A minibinder and its variants against a Bacillus XkdW family protein

The starting design was a minibinder of 68 residues, two helices joined by a loop, lying along a helical stretch of its target, an XkdW family protein from Bacillus. All the structures and binding outcomes here were computed, and none was measured.

The starting design: SSEKEQMEVLLAKMKANLDPIAERLASFRKQLEAATDETPEDKAMLFAQLDEDDAEQDKFYAIYEAAQ

The target: MQIFLYDDDFYYKRPEIVVGPGSMPENSTAVKPKDGLWRAKFIPSLNDWIEGADQEYINGLKKDQFAEKNPVSEQLSALGRQLADEKLARKQAEIANKALGEHLVSLKLELLSIKGGKEIET

Predicted structure:
């Protein structure tokens, strides 16, 4: 037997299957919410569901429909941020290697100055 | 010679700055390949940015190779 759960404010939570003829769980109904409700709210006096979403709630859902906050969209957004962080880390490593390269050039010139007087075997 | 040893140390430091970036870019590519295709345009854009970074890393390695 399929039942439909709601929270303490009567908003729809999830369907559930109960086995056997027994007591209904707390905050449940056998009445299925109709399709098309943004935020189904159960009304016990009507024994039925109504639209409980206001415009602010609906606007929030429309904003969330664009992939930025669901698990898939968050995965790609996190990868994008990781890529930006790697670009920054590479720039910092370039600065460090520029300094090391300047020091290396200094040593090469010093070694060349020694070579200018004698051959260097190693 | 002391100059040769100092040059080897500097080259090792330069390589130590390069290799972790290459490893992270390779790891990042694997993660992006495993990511879902639910938003293929966004995934393609990240691959393009990643390809640009791989090209910059190749230039960075070329500077190191020339210093050797």
């Amino acid at each position: 037997m399929q039942i439909f759960l709601y929270d303490d404010d009567f908003y729809y939570k999830r369907p559930e299957i109960v086995v056997g003829p027994g007591s209904m769980p707390e905050n449940s109904t056998a009445v299925k919410p109709k399709d098309g409700l943004w935020r189904a709210k159960f009304i016990p006096s009507l024994n039925d569901w109504i639209e409980g979403a206001d415009q602010e709630y609906i606007n929030g859902l429309k904003k969330d429909q664009f992939a930025e906050k669901n698990p898939v969209s968050e995965q790609l957004s996190a990868l994008g941020r990781q890529l930006a962080d790697e670009k920054l880390a590479r720039k910092q490593a370039e600065i460090a290697n520029k300094a090391l390269g300047e020091h290396l050039v200094s040593l090469k010139l010093e070694l060349l100055s020694i070579k200018g007087g004698k051959e260097i075997e190693t | 010679s002391s100059e040769k040893e100092q040059m080897e140390v500097l080259l090792a430091k330069m390589k130590a700055n390069l290799d972790p970036i290459a490893e992270r870019l390779a790891s990042f590519r694997k993660q992006l390949e495993a990511a879902t295709d639910e938003t293929p345009e966004d995934k393609a854009m990240l691959f393009a940015q990643l390809d640009e970074d791989d090209a910059e890393q190749d230039k960075f390695y070329a500077i190191y190779e020339a210093a050797q």

Let us walk along the interface. At one end, binder Met7, Leu10 and Leu11 gathered around target Leu104. In the polar middle, binder Met14 and Asn17 hydrogen-bonded to target Asn97, while binder Arg24 and Asp53 formed salt bridges with target Glu86 and Arg90, respectively. Farther along, binder Phe28 covered target Leu79, Gln82 and Leu83. Each variant was made from the best design so far, the current lead, and ranked against it.

1. M14F with N17R: a far worse binder, by prediction. Binder Met14 had rested on target Asn97 and Leu100, and both its backbone and binder Asn17 had hydrogen-bonded to that asparagine. The variant could not be placed reliably on the target. A rigid ring and a long, charged side chain may have crowded this spot, though either change could have been responsible.

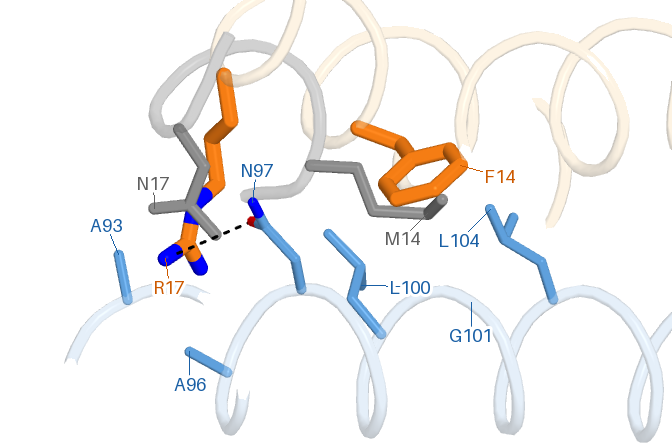
M14F and N17R near target Asn97, Leu100 and Gly101, with old side chains in gray, new ones in orange and target residues in blue. Dashes in these pictures mark polar contacts in a single prediction; some don't hold up in repeat predictions, and the text doesn't count them.

2. The Q68E variant was predicted to leave this binder less able to bind the target. Gln68, the binder's last residue, had only grazed target Lys108. We might have expected a glutamate to suit a nearby lysine, but no dependable pose emerged, and so faint a contact did not explain the loss.

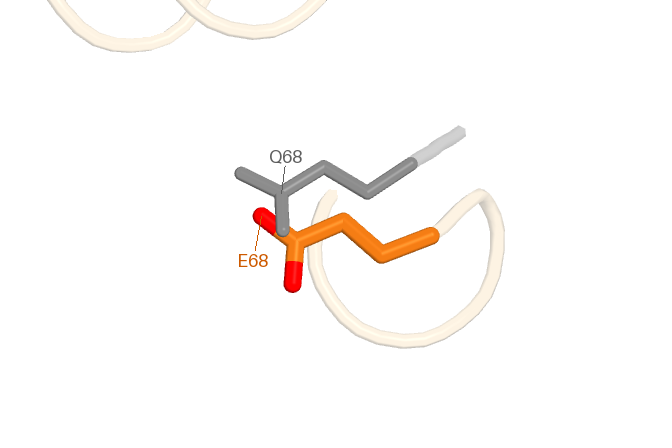
Q68E, with no target residue near enough to be drawn.

3. E3I appeared to improve modelled binding to the target. Binder Glu3 had put a negative charge close to target Glu110. Isoleucine instead packed against target Leu107, Glu110 and Leu111. The likely benefit was twofold: a repulsion disappeared, and a hydrophobic side chain met two leucines. This variant became the current lead.

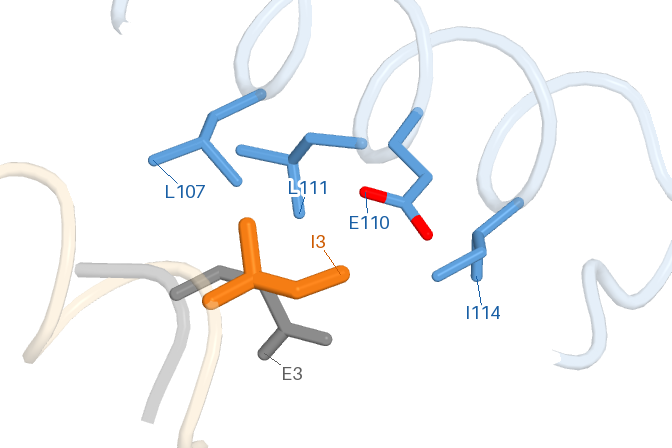
E3I beside target Leu107, Glu110, Leu111 and Ile114.

4. K43I with Q49L: a worse predicted binder. Binder Leu49 lay against target Leu83, as the glutamine had, while Ile43 gave up the lysine's slight touch on target Leu76. Contacts elsewhere came and went without pointing to a cause. The added hydrophobic side chains had found no new partners, and neither was kept.

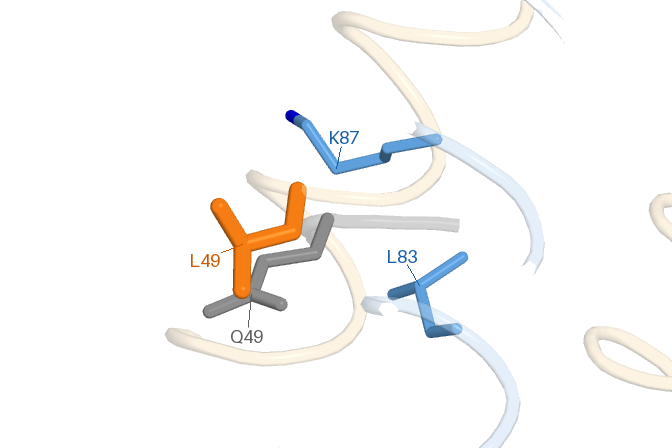
Q49L near target Leu83 and Lys87.

5. The D53W and A66Q variant was computed to be far less able to bind the target. Binder Asp53 had sat against target Lys87 and Arg90, forming a salt bridge with the arginine, whereas binder Ala66 had hardly reached target Lys108. The new pose was uncertain. Putting a bulky, neutral ring beside two positive residues, where an acid had been, seemed the likelier cause.

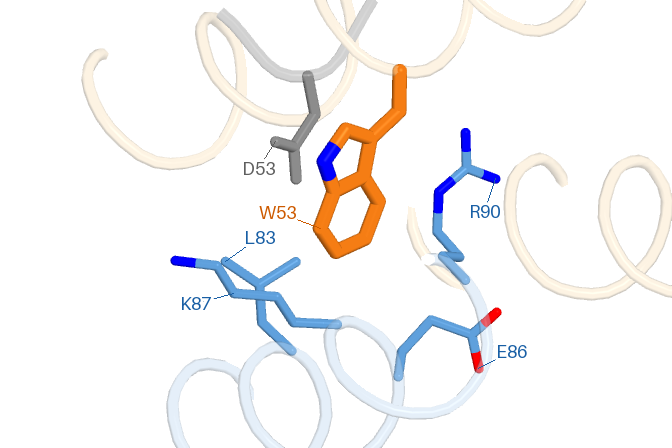
D53W among target Leu83, Glu86, Lys87 and Arg90.

6. E56S appeared to impair predicted binding. Binder Glu56 had only brushed target Arg90, and serine actually made fuller contact with it. However, binder Phe60 came away from target Ala93 and Asn97, and binder Gln6 from target Leu107. Perhaps the acid had offered a longer-range attraction to the arginine, or serine supported the helix less well.

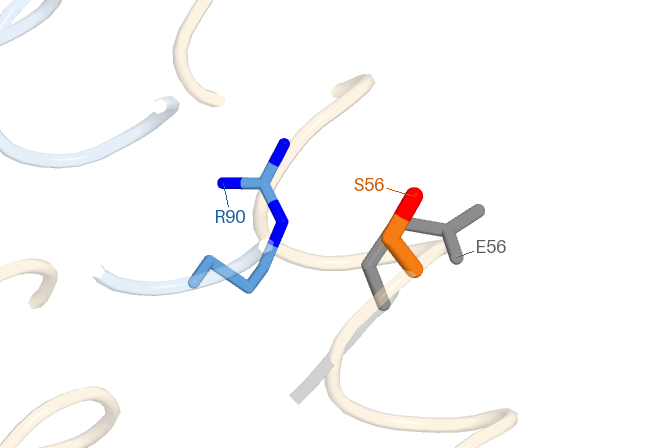
E56S next to target Arg90.

7. R24V, D53Y and E56N: a far worse binder in the calculations. Binder Arg24 had paired with target Glu86, and binder Asp53 with target Arg90, which binder Glu56 also touched lightly. All three charges went at once, and no trustworthy pose remained. Losing both salt bridges was a plausible reason, although the separate costs could not be told apart.

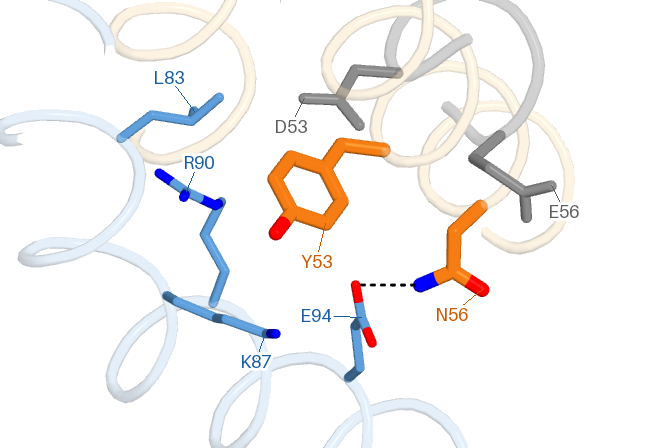
D53Y and E56N near target Lys87, Arg90 and Glu94.

8. The L25P and F60N variant was predicted to leave this binder better able to bind the target. Binder Phe60 had lain on target Ala93, Glu94 and Asn97; asparagine instead hydrogen-bonded to the backbone of target Arg90 and Glu94. Binder Pro25 reached target Glu86, where the leucine had made no lasting contact. The pose shifted, bringing binder Leu18 against target Ile17 and breaking the salt bridge of binder Arg24. Since proline usually strains a helix, the new hydrogen bonds were the more tempting explanation, but neither change was tested alone. Both passed into the current lead.

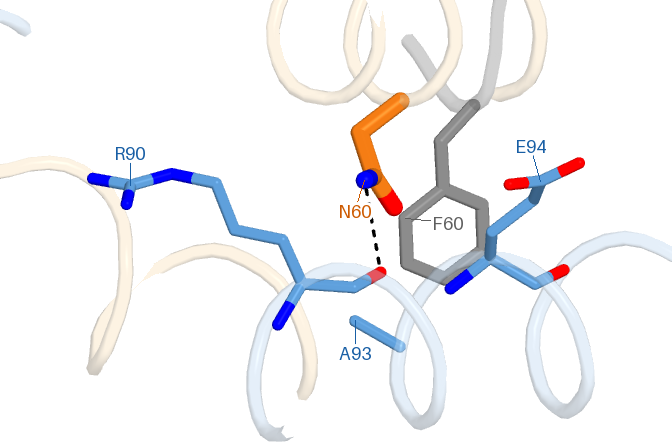
F60N near target Arg90, Ala93 and Glu94, with the old binder laid onto the new pose.

9. P25L, F28I and A67L together appeared to improve computed binding. The restored binder Leu25 kept the contact with target Glu86, and binder Ile28 covered the same three residues as the phenylalanine. Binder Leu67 retained a backbone hydrogen bond to target Lys108 and added packing on target Leu104. The pose moved again, and the salt bridge of binder Arg24 returned. A sounder helix and better hydrophobic fit may both have contributed. All three changes were carried forward in the current lead.

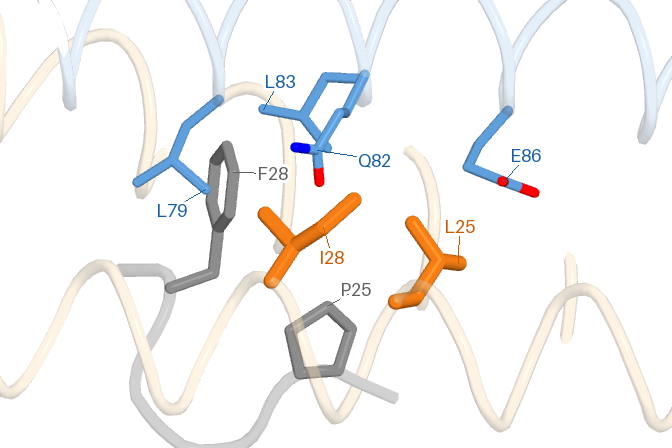
F28I and P25L facing target Leu79, Gln82, Leu83 and Glu86.

10. M14H with T39F: essentially no change in predicted binding. Binder His14 kept the backbone hydrogen bond to target Asn97 and added another bond to it, but lost the methionine's contact with target Gly101. In the binder's loop, Phe39 settled on target Val72 and Leu76, which threonine had only skimmed. The added contacts brought no clear advantage, and the current lead stood.

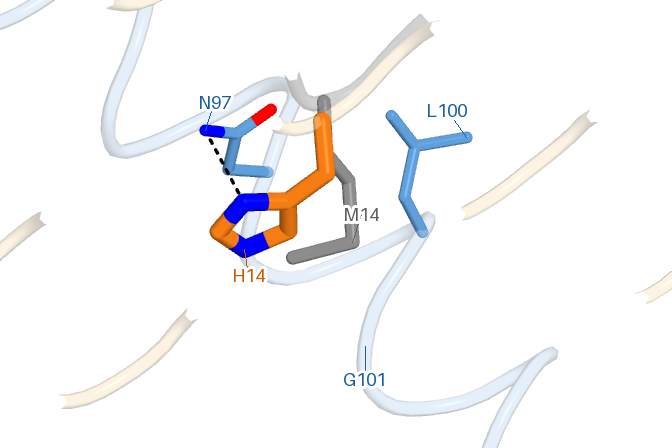
M14H beside target Asn97, Leu100 and Gly101.

11. The K4E and A34E variant was modelled as about equally able to bind the target. Binder Lys4 had leaned on target Leu111, which glutamate scarcely reached, and binder position 34 had no regular partner before or after. Both sites seemed peripheral enough to tolerate an acid. Neither change was retained.

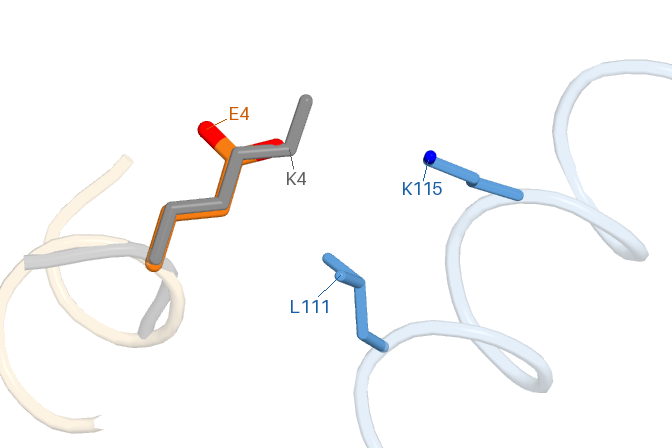
K4E near target Leu111 and Lys115.

12. I28F, Q31R and A35N appeared to impair modelled binding. Binder Phe28 met the same residues as isoleucine, Arg31 traded packing on target Leu79 for a hydrogen bond to target Gln82, and binder position 35 stayed marginal. Binder Leu32 also lost target Leu79, and binder Thr36 lost target Val72, though other contacts formed nearby. The larger side chains may have disturbed the fit on this hydrophobic patch.

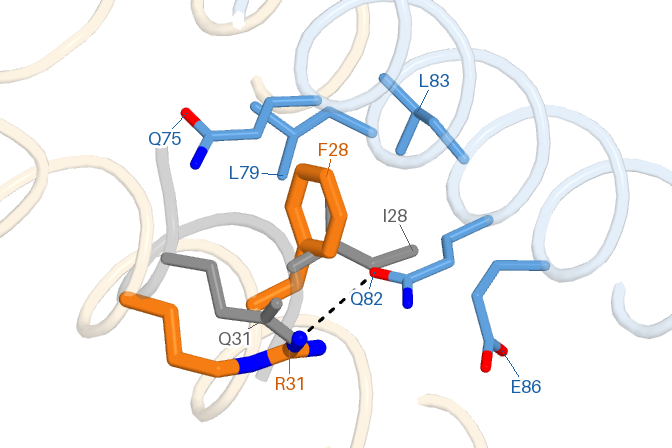
I28F and Q31R near target Gln75, Leu79, Gln82 and Leu83.

13. I28Y, D53N and L67F: a worse binder, as predicted by the calculations. Binder Tyr28 gained a hydrogen bond to target Glu86 but left target Leu83. Binder Asn53, similar in size to aspartate but neutral, lost the salt bridge with target Arg90. Binder Phe67 spread over target Gly101, Leu104 and Val105 while giving up the backbone bond to Lys108. Each change thus sacrificed something, and any of them could have mattered.

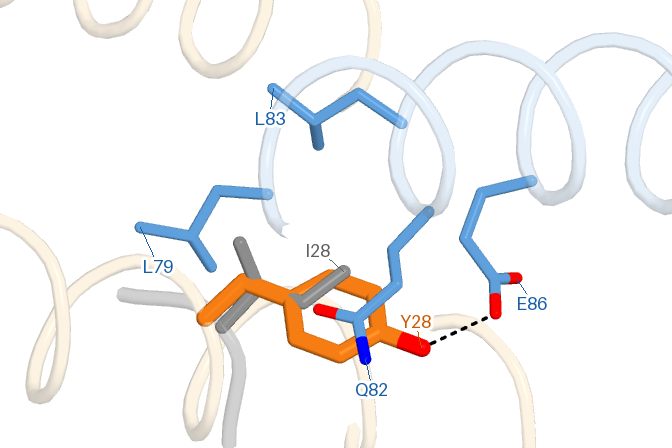
I28Y facing target Leu79, Gln82, Leu83 and Glu86.

14. The I28F, D53F and N60F variant was expected to leave this binder less able to bind the target. Binder Phe28 kept the isoleucine's partners. Binder Phe53 lay across target Glu86, Lys87 and Arg90, with a backbone hydrogen bond to the arginine, whose salt bridge passed to binder Glu56. Binder Phe60 lost the asparagine's hydrogen bond to target Glu94. Aromatic packing seemed a poor substitute for polar pairing along this charged stretch.

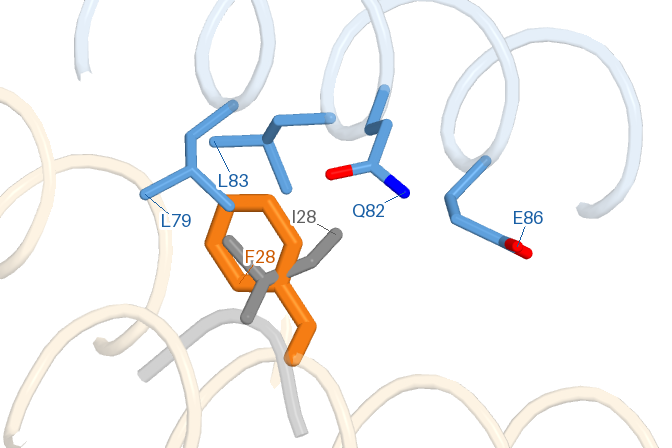
I28F beside target Leu79, Gln82, Leu83 and Glu86.

15. M7L, L18F and L46S appeared to impair predicted binding severely. Binder Met7 had spanned target Leu104, Leu107 and Lys108, binder Leu46 had covered target Leu76 and Leu83, and binder Leu18 had just reached target Ala93 and Asn97. No convincing pose was found. Serine probably stripped hydrophobic cover from one end while the other changes altered the fit elsewhere, but their shares remained unknown.

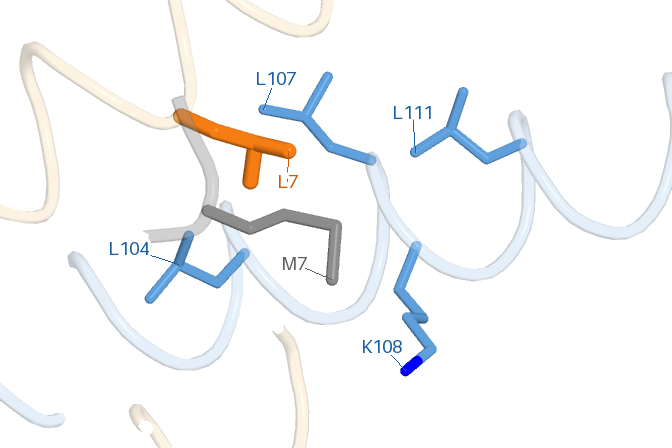
M7L among target Leu104, Leu107, Lys108 and Leu111.

16. M7E with N60H: a worse computed binder. Binder Glu7 still touched target Leu104 and Leu107, but it lost Lys108 and made no salt bridge with it. Binder His60 preserved both the hydrogen bond and the packing with target Glu94. Suspicion therefore fell on placing a charge against two leucines, although the histidine could not be cleared.

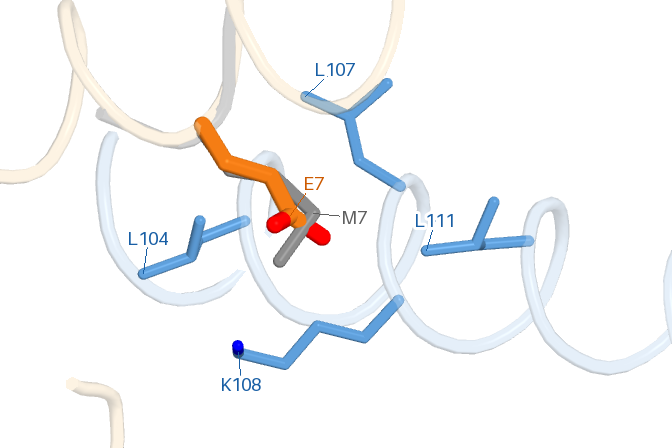
M7E near target Leu104, Leu107, Lys108 and Leu111.

17. The L10S, D42V and A66G variant was predicted to leave this binder about as able to bind the target as before. Binder Ser10 held on to target Leu104 but lost His103, binder Val42 gained packing on target Val72 and Leu76, and binder position 66 still only grazed target Lys108. A loss at one end may have offset a gain at the other. The current lead was unchanged.

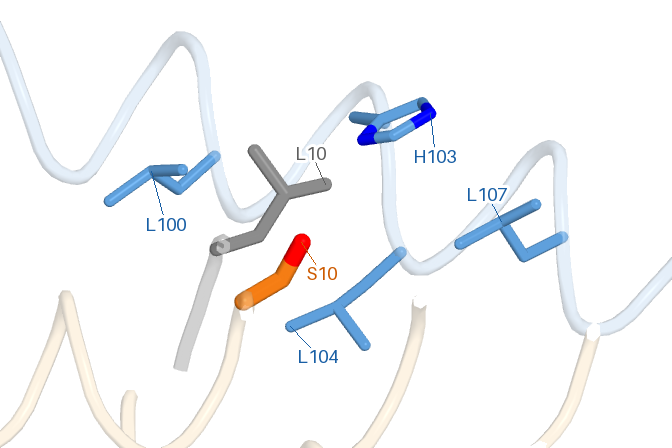
L10S beside target Leu100, His103, Leu104 and Leu107.

18. M7V, I21W and L50V appeared to impair computed binding. The shorter binder Val7 no longer reached target Lys108, while binder Val50 stayed on target Leu83. Binder Trp21 kept target Ala89 and Arg90 and extended onto Glu86, which lost its salt bridge with binder Arg24 and its contact with binder Leu25. The large ring may have displaced useful neighbours, though it was never tried alone.

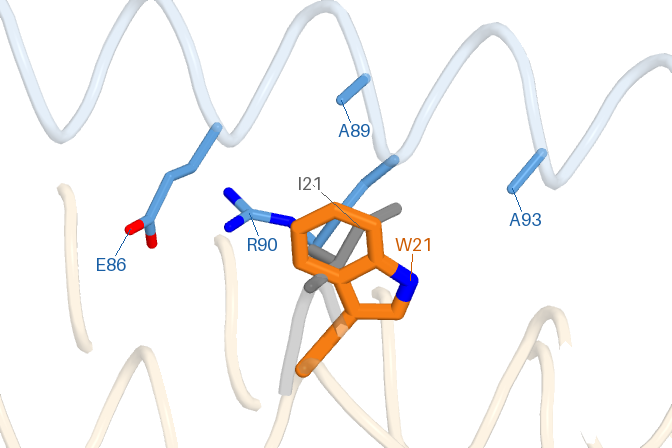
I21W among target Glu86, Ala89, Arg90 and Ala93.

The best design overall was therefore variant 9, which differed from the start by E3I, F28I, F60N and A67L, with position 25 back at leucine. It ranked far above the starting design in predicted binding, and its interface was modelled with confidence.

Its sequence: SSIKEQMEVLLAKMKANLDPIAERLASIRKQLEAATDETPEDKAMLFAQLDEDDAEQDKNYAIYEALQ

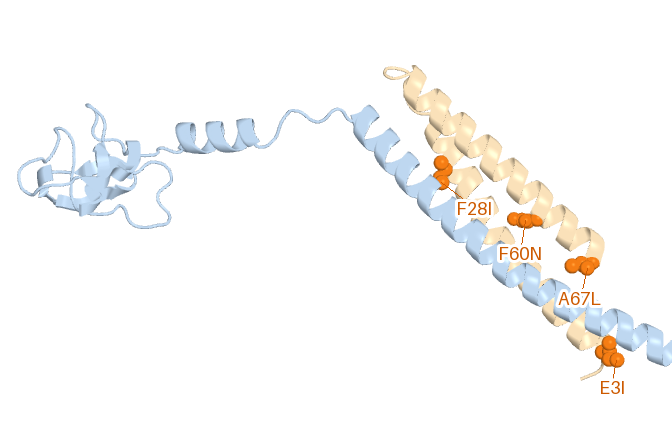
The whole final complex, with the target in pale blue, the binder in pale orange and the side chains that differ from the start as orange spheres.

So what did this target want from a binder? The predictions favored hydrophobic ends and a polar middle. Against target Leu104, Leu107 and Leu111, they favored binder Ile3, Met7 and Leu67, although only the isoleucine's benefit was shown in isolation. Against target Leu76, Leu79 and Leu83, they favored aliphatic side chains such as binder Ile28 and Leu46. Between those patches, the preferred design paired binder Arg24 with target Glu86 and binder Asp53 with target Arg90, kept binder Glu56, and offered hydrogen bonds from binder Asn17 and Asn60 to target Asn97 and Glu94, respectively.

The predictions argued against an acid at binder position 3, beside target Glu110, or at position 68. With less certainty, because the changes came in groups, they also disfavored replacing binder Met7 or Asp53 and putting aromatic rings at binder positions 21, 28 and 60. Extra contacts alone were not enough: the favored design covered the target's leucines while keeping its polar partnerships intact.